# Mutations in a minibinder against 2',3'-cyclic-nucleotide 2'-phosphodiesterase

The target is a bacterial 2',3'-cyclic-nucleotide 2'-phosphodiesterase.

Target sequence: MIKFSATLLATLIAASVNAATVDLRIMETTDLHSNMMDFDYYKDAATEKFGLVRTASLIEQARAEVKNSVLVDNGDVIQGSPLGDYMAAKGLKEGDVHPVYKAMNTLNYAVGNLGNHEFNYGLDFLHKALAGAKFPYVNANIIDAKTGKPMFTPYLIQNTRVVDSDGQSHTLRIGYIGFVPPQIMTWDKANLNGKVTVNDITETARKYIPEMRAKGADVVVVVAHSGLSADPYQAMAENSVYYLSQVPGVDAIMFGHAHAVFPGKDFANIKGADIAKGTLNGVPAVMPGMWAIISGWSIWC

Starting binder sequence: SDEEREEELEEMYEALKEILERMFARLWELQDLIKNTDDEEEKAAYEARFNAVMNAFLKVHDTWVPVLKEMKEVRERRRRQ

Computed backbone of the complex, before any changes:
Amino acid sequence: MIKFSATLLATLIAASVNAATVDLRIMETTDLHSNMMDFDYYKDAATEKFGLVRTASLIEQARAEVKNSVLVDNGDVIQGSPLGDYMAAKGLKEGDVHPVYKAMNTLNYAVGNLGNHEFNYGLDFLHKALAGAKFPYVNANIIDAKTGKPMFTPYLIQNTRVVDSDGQSHTLRIGYIGFVPPQIMTWDKANLNGKVTVNDITETARKYIPEMRAKGADVVVVVAHSGLSADPYQAMAENSVYYLSQVPGVDAIMFGHAHAVFPGKDFANIKGADIAKGTLNGVPAVMPGMWAIISGWSIWC
Amino acid sequence: SDEEREEELEEMYEALKEILERMFARLWELQDLIKNTDDEEEKAAYEARFNAVMNAFLKVHDTWVPVLKEMKEVRERRRRQ
Repeated sequence: MIKFSATLLATLIAASVNAATVDLRIMETTDLHSNMMDFDYYKDAATEKFGLVRTASLIEQARAEVKNSVLVDNGDVIQGSPLGDYMAAKGLKEGDVHPVYKAMNTLNYAVGNLGNHEFNYGLDFLHKALAGAKFPYVNANIIDAKTGKPMFTPYLIQNTRVVDSDGQSHTLRIGYIGFVPPQIMTWDKANLNGKVTVNDITETARKYIPEMRAKGADVVVVVAHSGLSADPYQAMAENSVYYLSQVPGVDAIMFGHAHAVFPGKDFANIKGADIAKGTLNGVPAVMPGMWAIISGWSIWC
Repeated sequence: SDEEREEELEEMYEALKEILERMFARLWELQDLIKNTDDEEEKAAYEARFNAVMNAFLKVHDTWVPVLKEMKEVRERRRRQ
């Protein structure tokens, strides 16, 4: 018993190599459309939408269930309800905090990304609204037409405290990169023409992700206001999540725009989608689900 | 105690939430009425009511957000004990 256990113990120690793992829950809110309270204004909607209040309760529960979690927002926040329209019509003065951000600022968001509806009230209002967020924004494919450079911070790498499977604390460097559909140049032409240009989502990801890794990102989280389509790749595609799942170095995809659920049966026929695992071409992905999980990642590399 | 404080905050949170939910629903109703009314006098009356409800909503919301924040903080403290 002990004699075999000594040999087996050495084999088990060598096989395990003290490879503690980190499990990370990545939670997403998307397409909140300034709905502060539970109210289903889609009478014939197939999906029940939650207001931010109910979403906050679900976020608290999901955080309590796990050792490690982060939260992102994927845009379409400031437009889509009487509150959004009212605030845009009244405008924001310097130092004002949009009511949506007053509430979201209590929820410990790591980053936010921009959706297409962020531009419905123009850039001046958007910048004033974003100034009230107590969390940073990332977006890599909107370019300032005057400077030729990204109008927003293209990506961030954040130090995040995590606890491994042995209970030891580490710092995980999580890179976040955001994208919006290039079609905003058509949909919001009046607000955007002459002020910005928008680059292809997939090409922009291929440009920045190697740079993020070189700067020390351990994990790259894509926050894409873009849907899932298995159509052949085309530059400037509105729905680029499939192509993003094929970009090397992507560890998770948090997406939206389509107002559908992934993983879910609507996507079961897409090649490379694993609805049971919640992955797309092996990459953990979610669209208005509560979270994606990155498991088995070793800190001791 | 943190237990007594959490119970107090939960009562305040739920009371304010119910008020906010009714006001938010009313704001949607008034927005629809404004959009669908052609009579300028009726439309102006709905707009005045909308603004009154919105102003009240924002004041109650400003009271509710700190309650949400403190309740979250108390719950986190108790969970770590």

Every structure and outcome here is a computed prediction, not a measurement.

## M54F+K72L

Against the starting design, which serves as the parent, does M54F+K72L sort as stronger, weaker or unchanged?

Much weaker, by prediction, so the parent stays. On binder helix 2, F54 keeps methionine's contacts with target L83 and Y86 and adds M87. Binder L72 lies against target E60, whereas the lysine only grazed target T106 and N108. Binder L27 loses target P82, and binder W28 loses target F39, though other contacts form. A rigid ring may fit position 54 less well than flexible methionine, but neither mutation is tested alone.

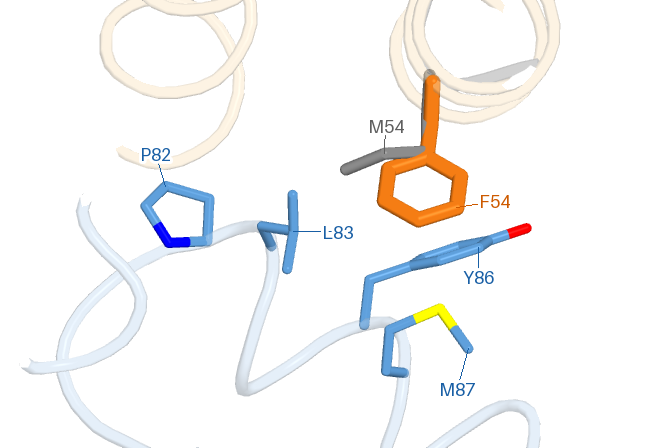
M54F beside target L83, Y86 and M87, with the old side chain gray, the new one orange and target residues blue. In every panel, a dashed line is a polar contact in that particular model; the text counts only contacts that most of the models share.

## K17E+K72V

Could K17E+K72V weaken the interaction with the target?

Unlikely; it is predicted to strengthen it, and this mutant becomes the parent. On binder helix 1, E17 touches target V53 as the lysine did. Binder V72 rests against target E60, while binder W64 and L68 gain target A103 and L107, respectively. Closer nonpolar packing along helix 2 may explain the gain, though neither mutation can take sole credit.

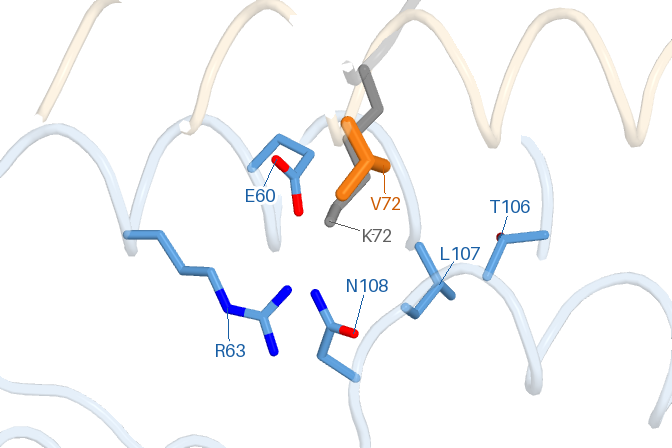
K72V with target E60, T106, L107 and N108.

## F24W+Q31D

What is the binding consequence of F24W+Q31D?

Predicted binding is essentially unaltered, and the parent stays. On binder helix 1, W24 keeps phenylalanine's contacts with target N35 and M37 and extends to M36, F39, S81 and L83. Binder D31, however, gives up glutamine's hydrogen bond to target D85 and sets a negative charge beside it. The two effects may cancel.

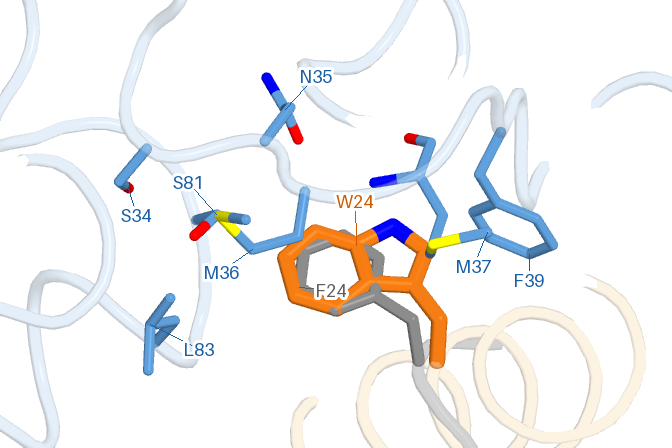
F24W among target N35, M36, M37, F39, S81 and L83.

## I19K+F24W

Which bin fits I19K+F24W: stronger binder, weaker binder or no change?

No real change is predicted, so neither mutation is kept. Binder position 19 has no lasting target contact as either residue. Binder W24 again spreads to target M36, S81 and L83, and binder L27 loses target P82, as it does with F24W+Q31D. Either the wider contact is worth little here, or K19 has a cost that the contacts do not show.

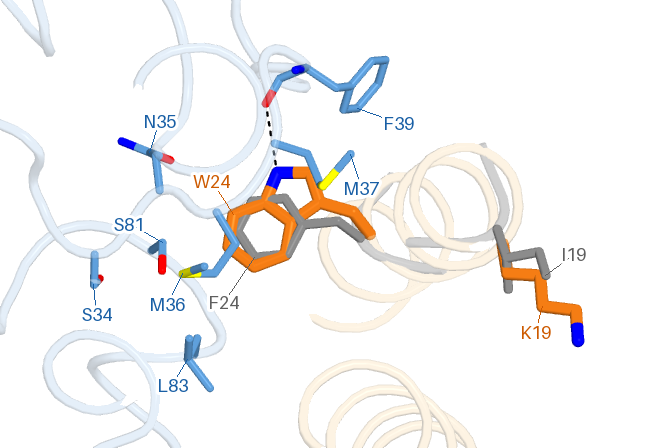
I19K+F24W, with target N35, M36, M37, S81 and L83.

## L20Y+D32N

Might L20Y+D32N loosen the binder's hold?

Probably not; modelled binding stays similar, and the parent is retained. On binder helix 1, Y20 trades leucine's contact with target M37 for M36 and V53. Binder N32 just brushes target Y42, where the aspartate had no stable partner. This looks like an even exchange of packing surfaces.

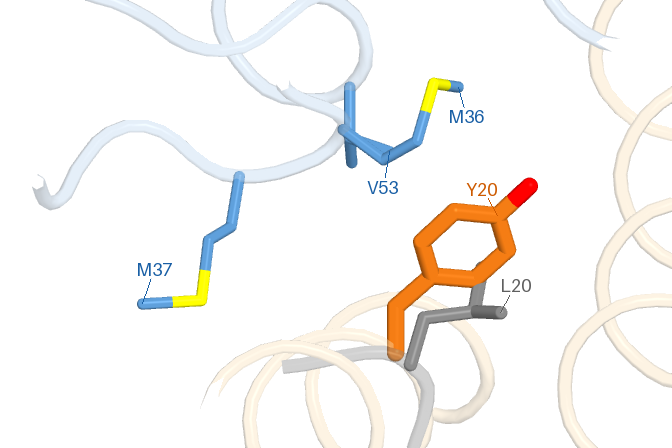
L20Y near target M36, M37 and V53.

## E6D+L20M+F24W+E29Q

How would you summarise the effect of E6D+L20M+F24W+E29Q on binding?

Predicted binding is enhanced, and this mutant becomes the parent. All these mutations lie on binder helix 1. Position 6 stays clear of the target, M20 keeps the contact with target M37, and Q29 keeps that with target Y41 while shedding a charge. Binder W24 spans target N35, M36 and M37 on one side and S81 and L83 on the other.

Tryptophan supplies the new contacts, yet the earlier F24W mutants brought no gain. It may need suitable company, such as a flexible methionine one turn away, but no mutant isolates the cause.

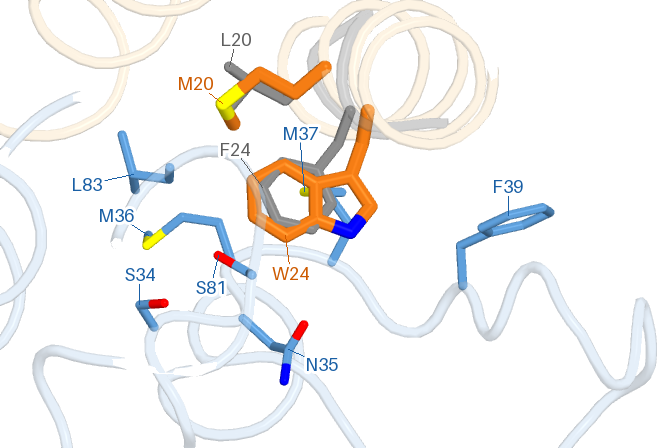
L20M+F24W, with target N35, M36, M37, S81 and L83.

## L58K+L68K

Does L58K+L68K belong with the stronger, weaker or unchanged binders?

With the weaker ones: the predicted loss is large, and the parent stays. On binder helix 2, L58 lay against target P99, whereas K58 sits near the like charge of target K90. Binder K68 keeps target A56 and forms a salt bridge with target E60, but loses leucine's contacts with target T106 and L107. Binder R79 meanwhile loses its own bridge to target E60. The new ion pair apparently cannot repay the lost nonpolar packing.

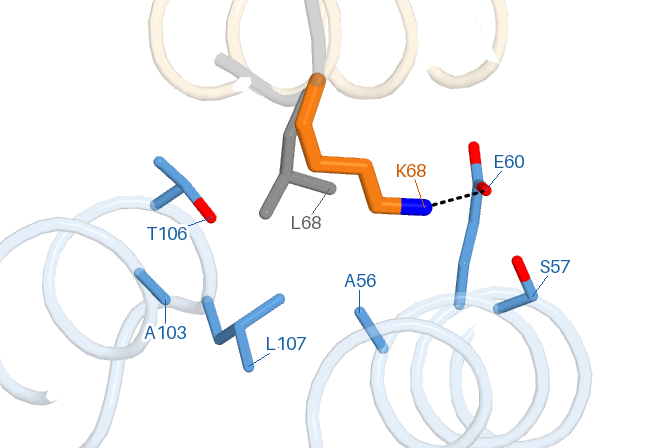
L68K among target A56, E60, T106 and L107.

## R22P+N51E

Could R22P+N51E weaken the interaction?

Unlikely; it is expected to stay similar, and the parent is kept. Binder position 22, on helix 1, makes no persistent target contact before or after, and position 51, on helix 2, only skims target Y86 either way. Their marginal roles may explain the tolerance, although proline within a helix generally puts the fold at risk.

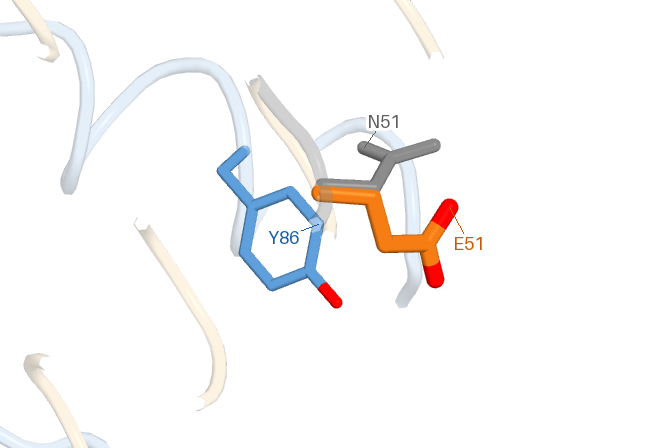
N51E beside target Y86.

## L27F+Q31L+L58M+H61Y

What does L27F+Q31L+L58M+H61Y do to binding?

Predicted binding is greatly reduced, so the parent stays. Binder H61 touched target M36 and P99 and hydrogen-bonded to the P99 backbone. In a shifted pose, binder Y61 instead meets target V53 and hydrogen-bonds to target T106 and the A103 backbone. Binder position 58 moves from target P99 to K102 and A103.

On binder helix 1, F27 finds no steady partner, L31 touches target P82 and Y86 but cannot hydrogen-bond to D85, and Y13 and E17 both leave target V53. The new contacts seem to be poor substitutes for the original seating.

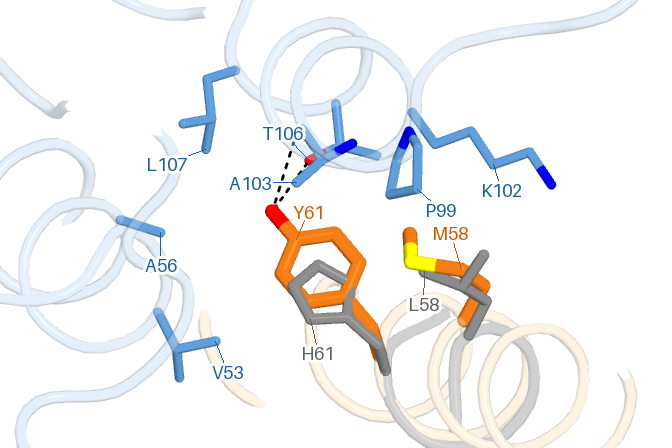
L58M+H61Y with target V53, P99, K102, A103 and T106, the old binder laid onto the new pose.

## W24T+A25M+H61V+V72H

Stronger, weaker or unchanged: where does W24T+A25M+H61V+V72H fall?

Far weaker in the prediction, and the mutant is dropped. Binder T24 keeps only target M37 from tryptophan's broad footprint. Binder V61 still touches target M36 but loses P99 and the backbone hydrogen bond. Binder M25 gains target F39, and binder H72 hydrogen-bonds to target E60 and N108, while binder R79 loses its salt bridge. Shrinking the side chains at 24 and 61 plausibly outweighs the additions.

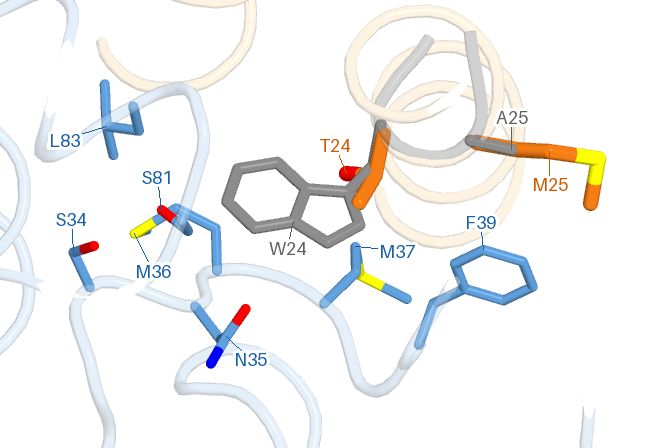
W24T+A25M, with target N35, M36, M37, F39, S81 and L83.

## L27G+Q31F+H61F+D62Y

Might L27G+Q31F+H61F+D62Y weaken binding?

Yes, a large weakening is predicted, and the parent stays. Binder F31 loses the hydrogen bond to target D85, and binder F61 leaves target M36 and P99 for V53, A103 and T106. Binder Y62 lies against target K102 and T106 without aspartate's salt bridge to K102. Binder G27 gives up a faint contact with target P82 and may destabilise helix 1. The pose shifts again, suggesting that the polar residues at 31, 61 and 62 help hold the binder in register.

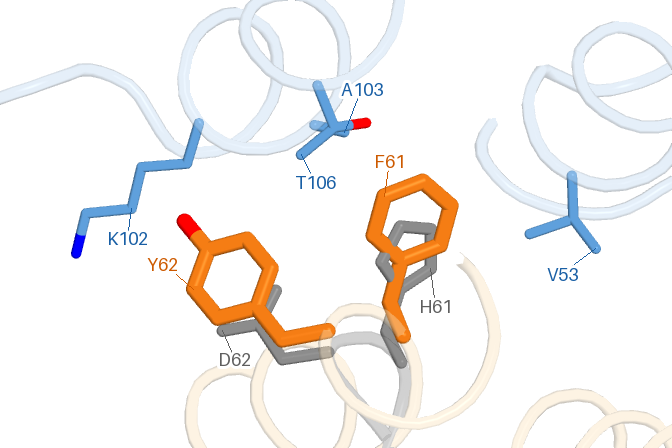
H61F+D62Y with target V53, K102, A103 and T106, the old binder laid onto the new pose.

## M20S+W64Y+V72I+R79E

In brief, how does M20S+W64Y+V72I+R79E affect binding?

Computed binding falls sharply, so the parent is retained. Binder Y64 keeps target V53 but loses tryptophan's reach to M36 and A103. Binder E79 touches target A64, giving up arginine's salt bridge to target E60 and its contact with R63. Binder S20 still meets target M37, and binder I72 adds target T106. The smaller ring at 64 and the charge reversal at 79 are the likeliest causes, though their shares are unknown.

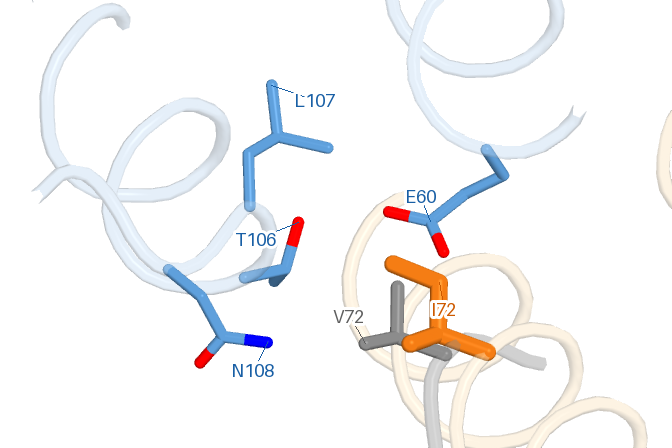
V72I with target E60, T106, L107 and N108.

## V65D+E76N

Into which bin does V65D+E76N go: stronger, weaker or no change?

Weaker, by a wide predicted margin, and the parent stays. On binder helix 2, V65 rested against target K102, but D65 meets target T106 and forms no salt bridge with that lysine. Nearby, binder H61 loses target P99, hydrogen bond included, and binder W64 loses target M36. Binder N76 gives up only a glancing contact with target N108, so the new charge at 65 is the more probable cause.

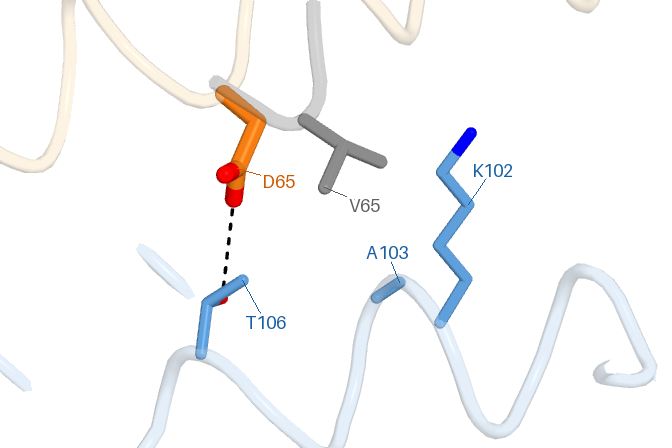
V65D beside target K102, A103 and T106.

## W28F+V72H

Could W28F+V72H weaken the hold on the target?

Yes, it is predicted to weaken it, and the parent stays. On binder helix 1, F28 retains target F39 and P82 but loses tryptophan's contact with S81. Binder H72 hydrogen-bonds to target E60 while binder R79 loses target E60 and R63, as in the other V72H mutant, so histidine may compete for that glutamate. Binder H61 also loses its hydrogen bond to the target backbone. Either mutation could contribute.

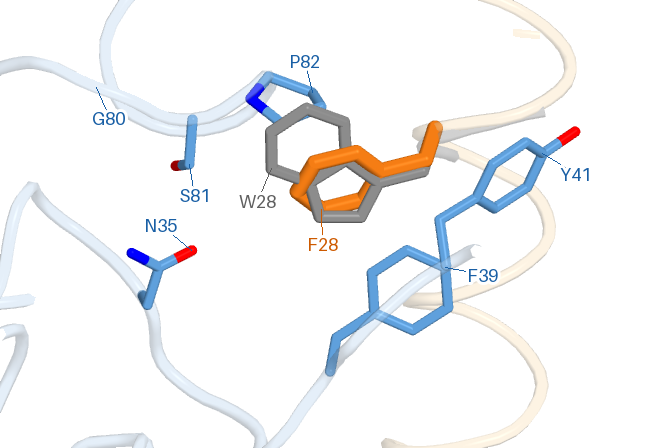
W28F among target F39, Y41, S81 and P82.

## E6D+K17E+L20M+F24W+E29Q+K72V

The best design combines K17E+K72V with E6D+L20M+F24W+E29Q. It is predicted to bind far better than the starting design, and its interface is modelled with confidence.

Final binder sequence: SDEERDEELEEMYEALEEIMERMWARLWQLQDLIKNTDDEEEKAAYEARFNAVMNAFLKVHDTWVPVLKEMVEVRERRRRQ

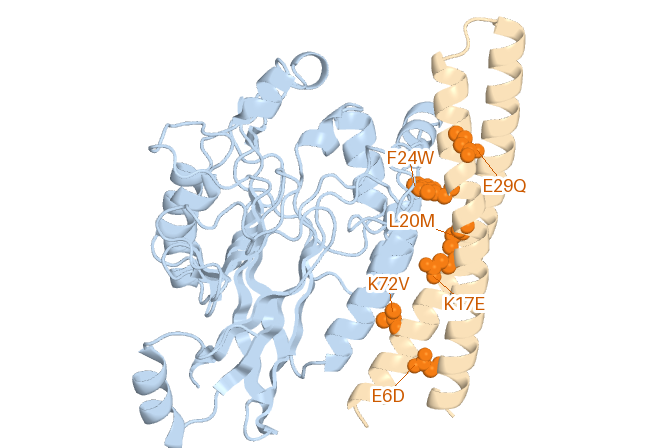
The final complex, with the target pale blue, the binder pale orange and side chains that differ from the start as orange spheres.

## What the predictions favor

Because the mutations come in groups, preferences at single positions are inferences. On binder helix 1, the predictions favor large aromatics at 24 and 28, covering the target's N35 to F39 loop and its S81 to L83 stretch. Tryptophan serves at both, although W24 accompanies a gain only alongside D6, M20 and Q29. Binder Q31 supplies a neutral hydrogen-bond partner for target D85, and binder Y13 and E17 meet target V53.

On binder helix 2, they favor nonpolar side chains: M54 against target L83 and Y86, L58 against target P99, W64 against target M36, V53 and A103, V65 against target K102, L68 against target A56, T106 and L107, and a compact V72 beside target E60. Polar links lie alongside, from binder H61 to the target P99 backbone, binder D62 to target K102, and binder R79 to target E60.

The predictions disfavor mutants that put charges at binder positions 58, 65 or 68, shrink W24, W28 or W64, or place phenylalanine at 54 or histidine at 72. Every mutant that replaces binder H61, D62 or R79 is also predicted to bind far more weakly, even where new contacts appear.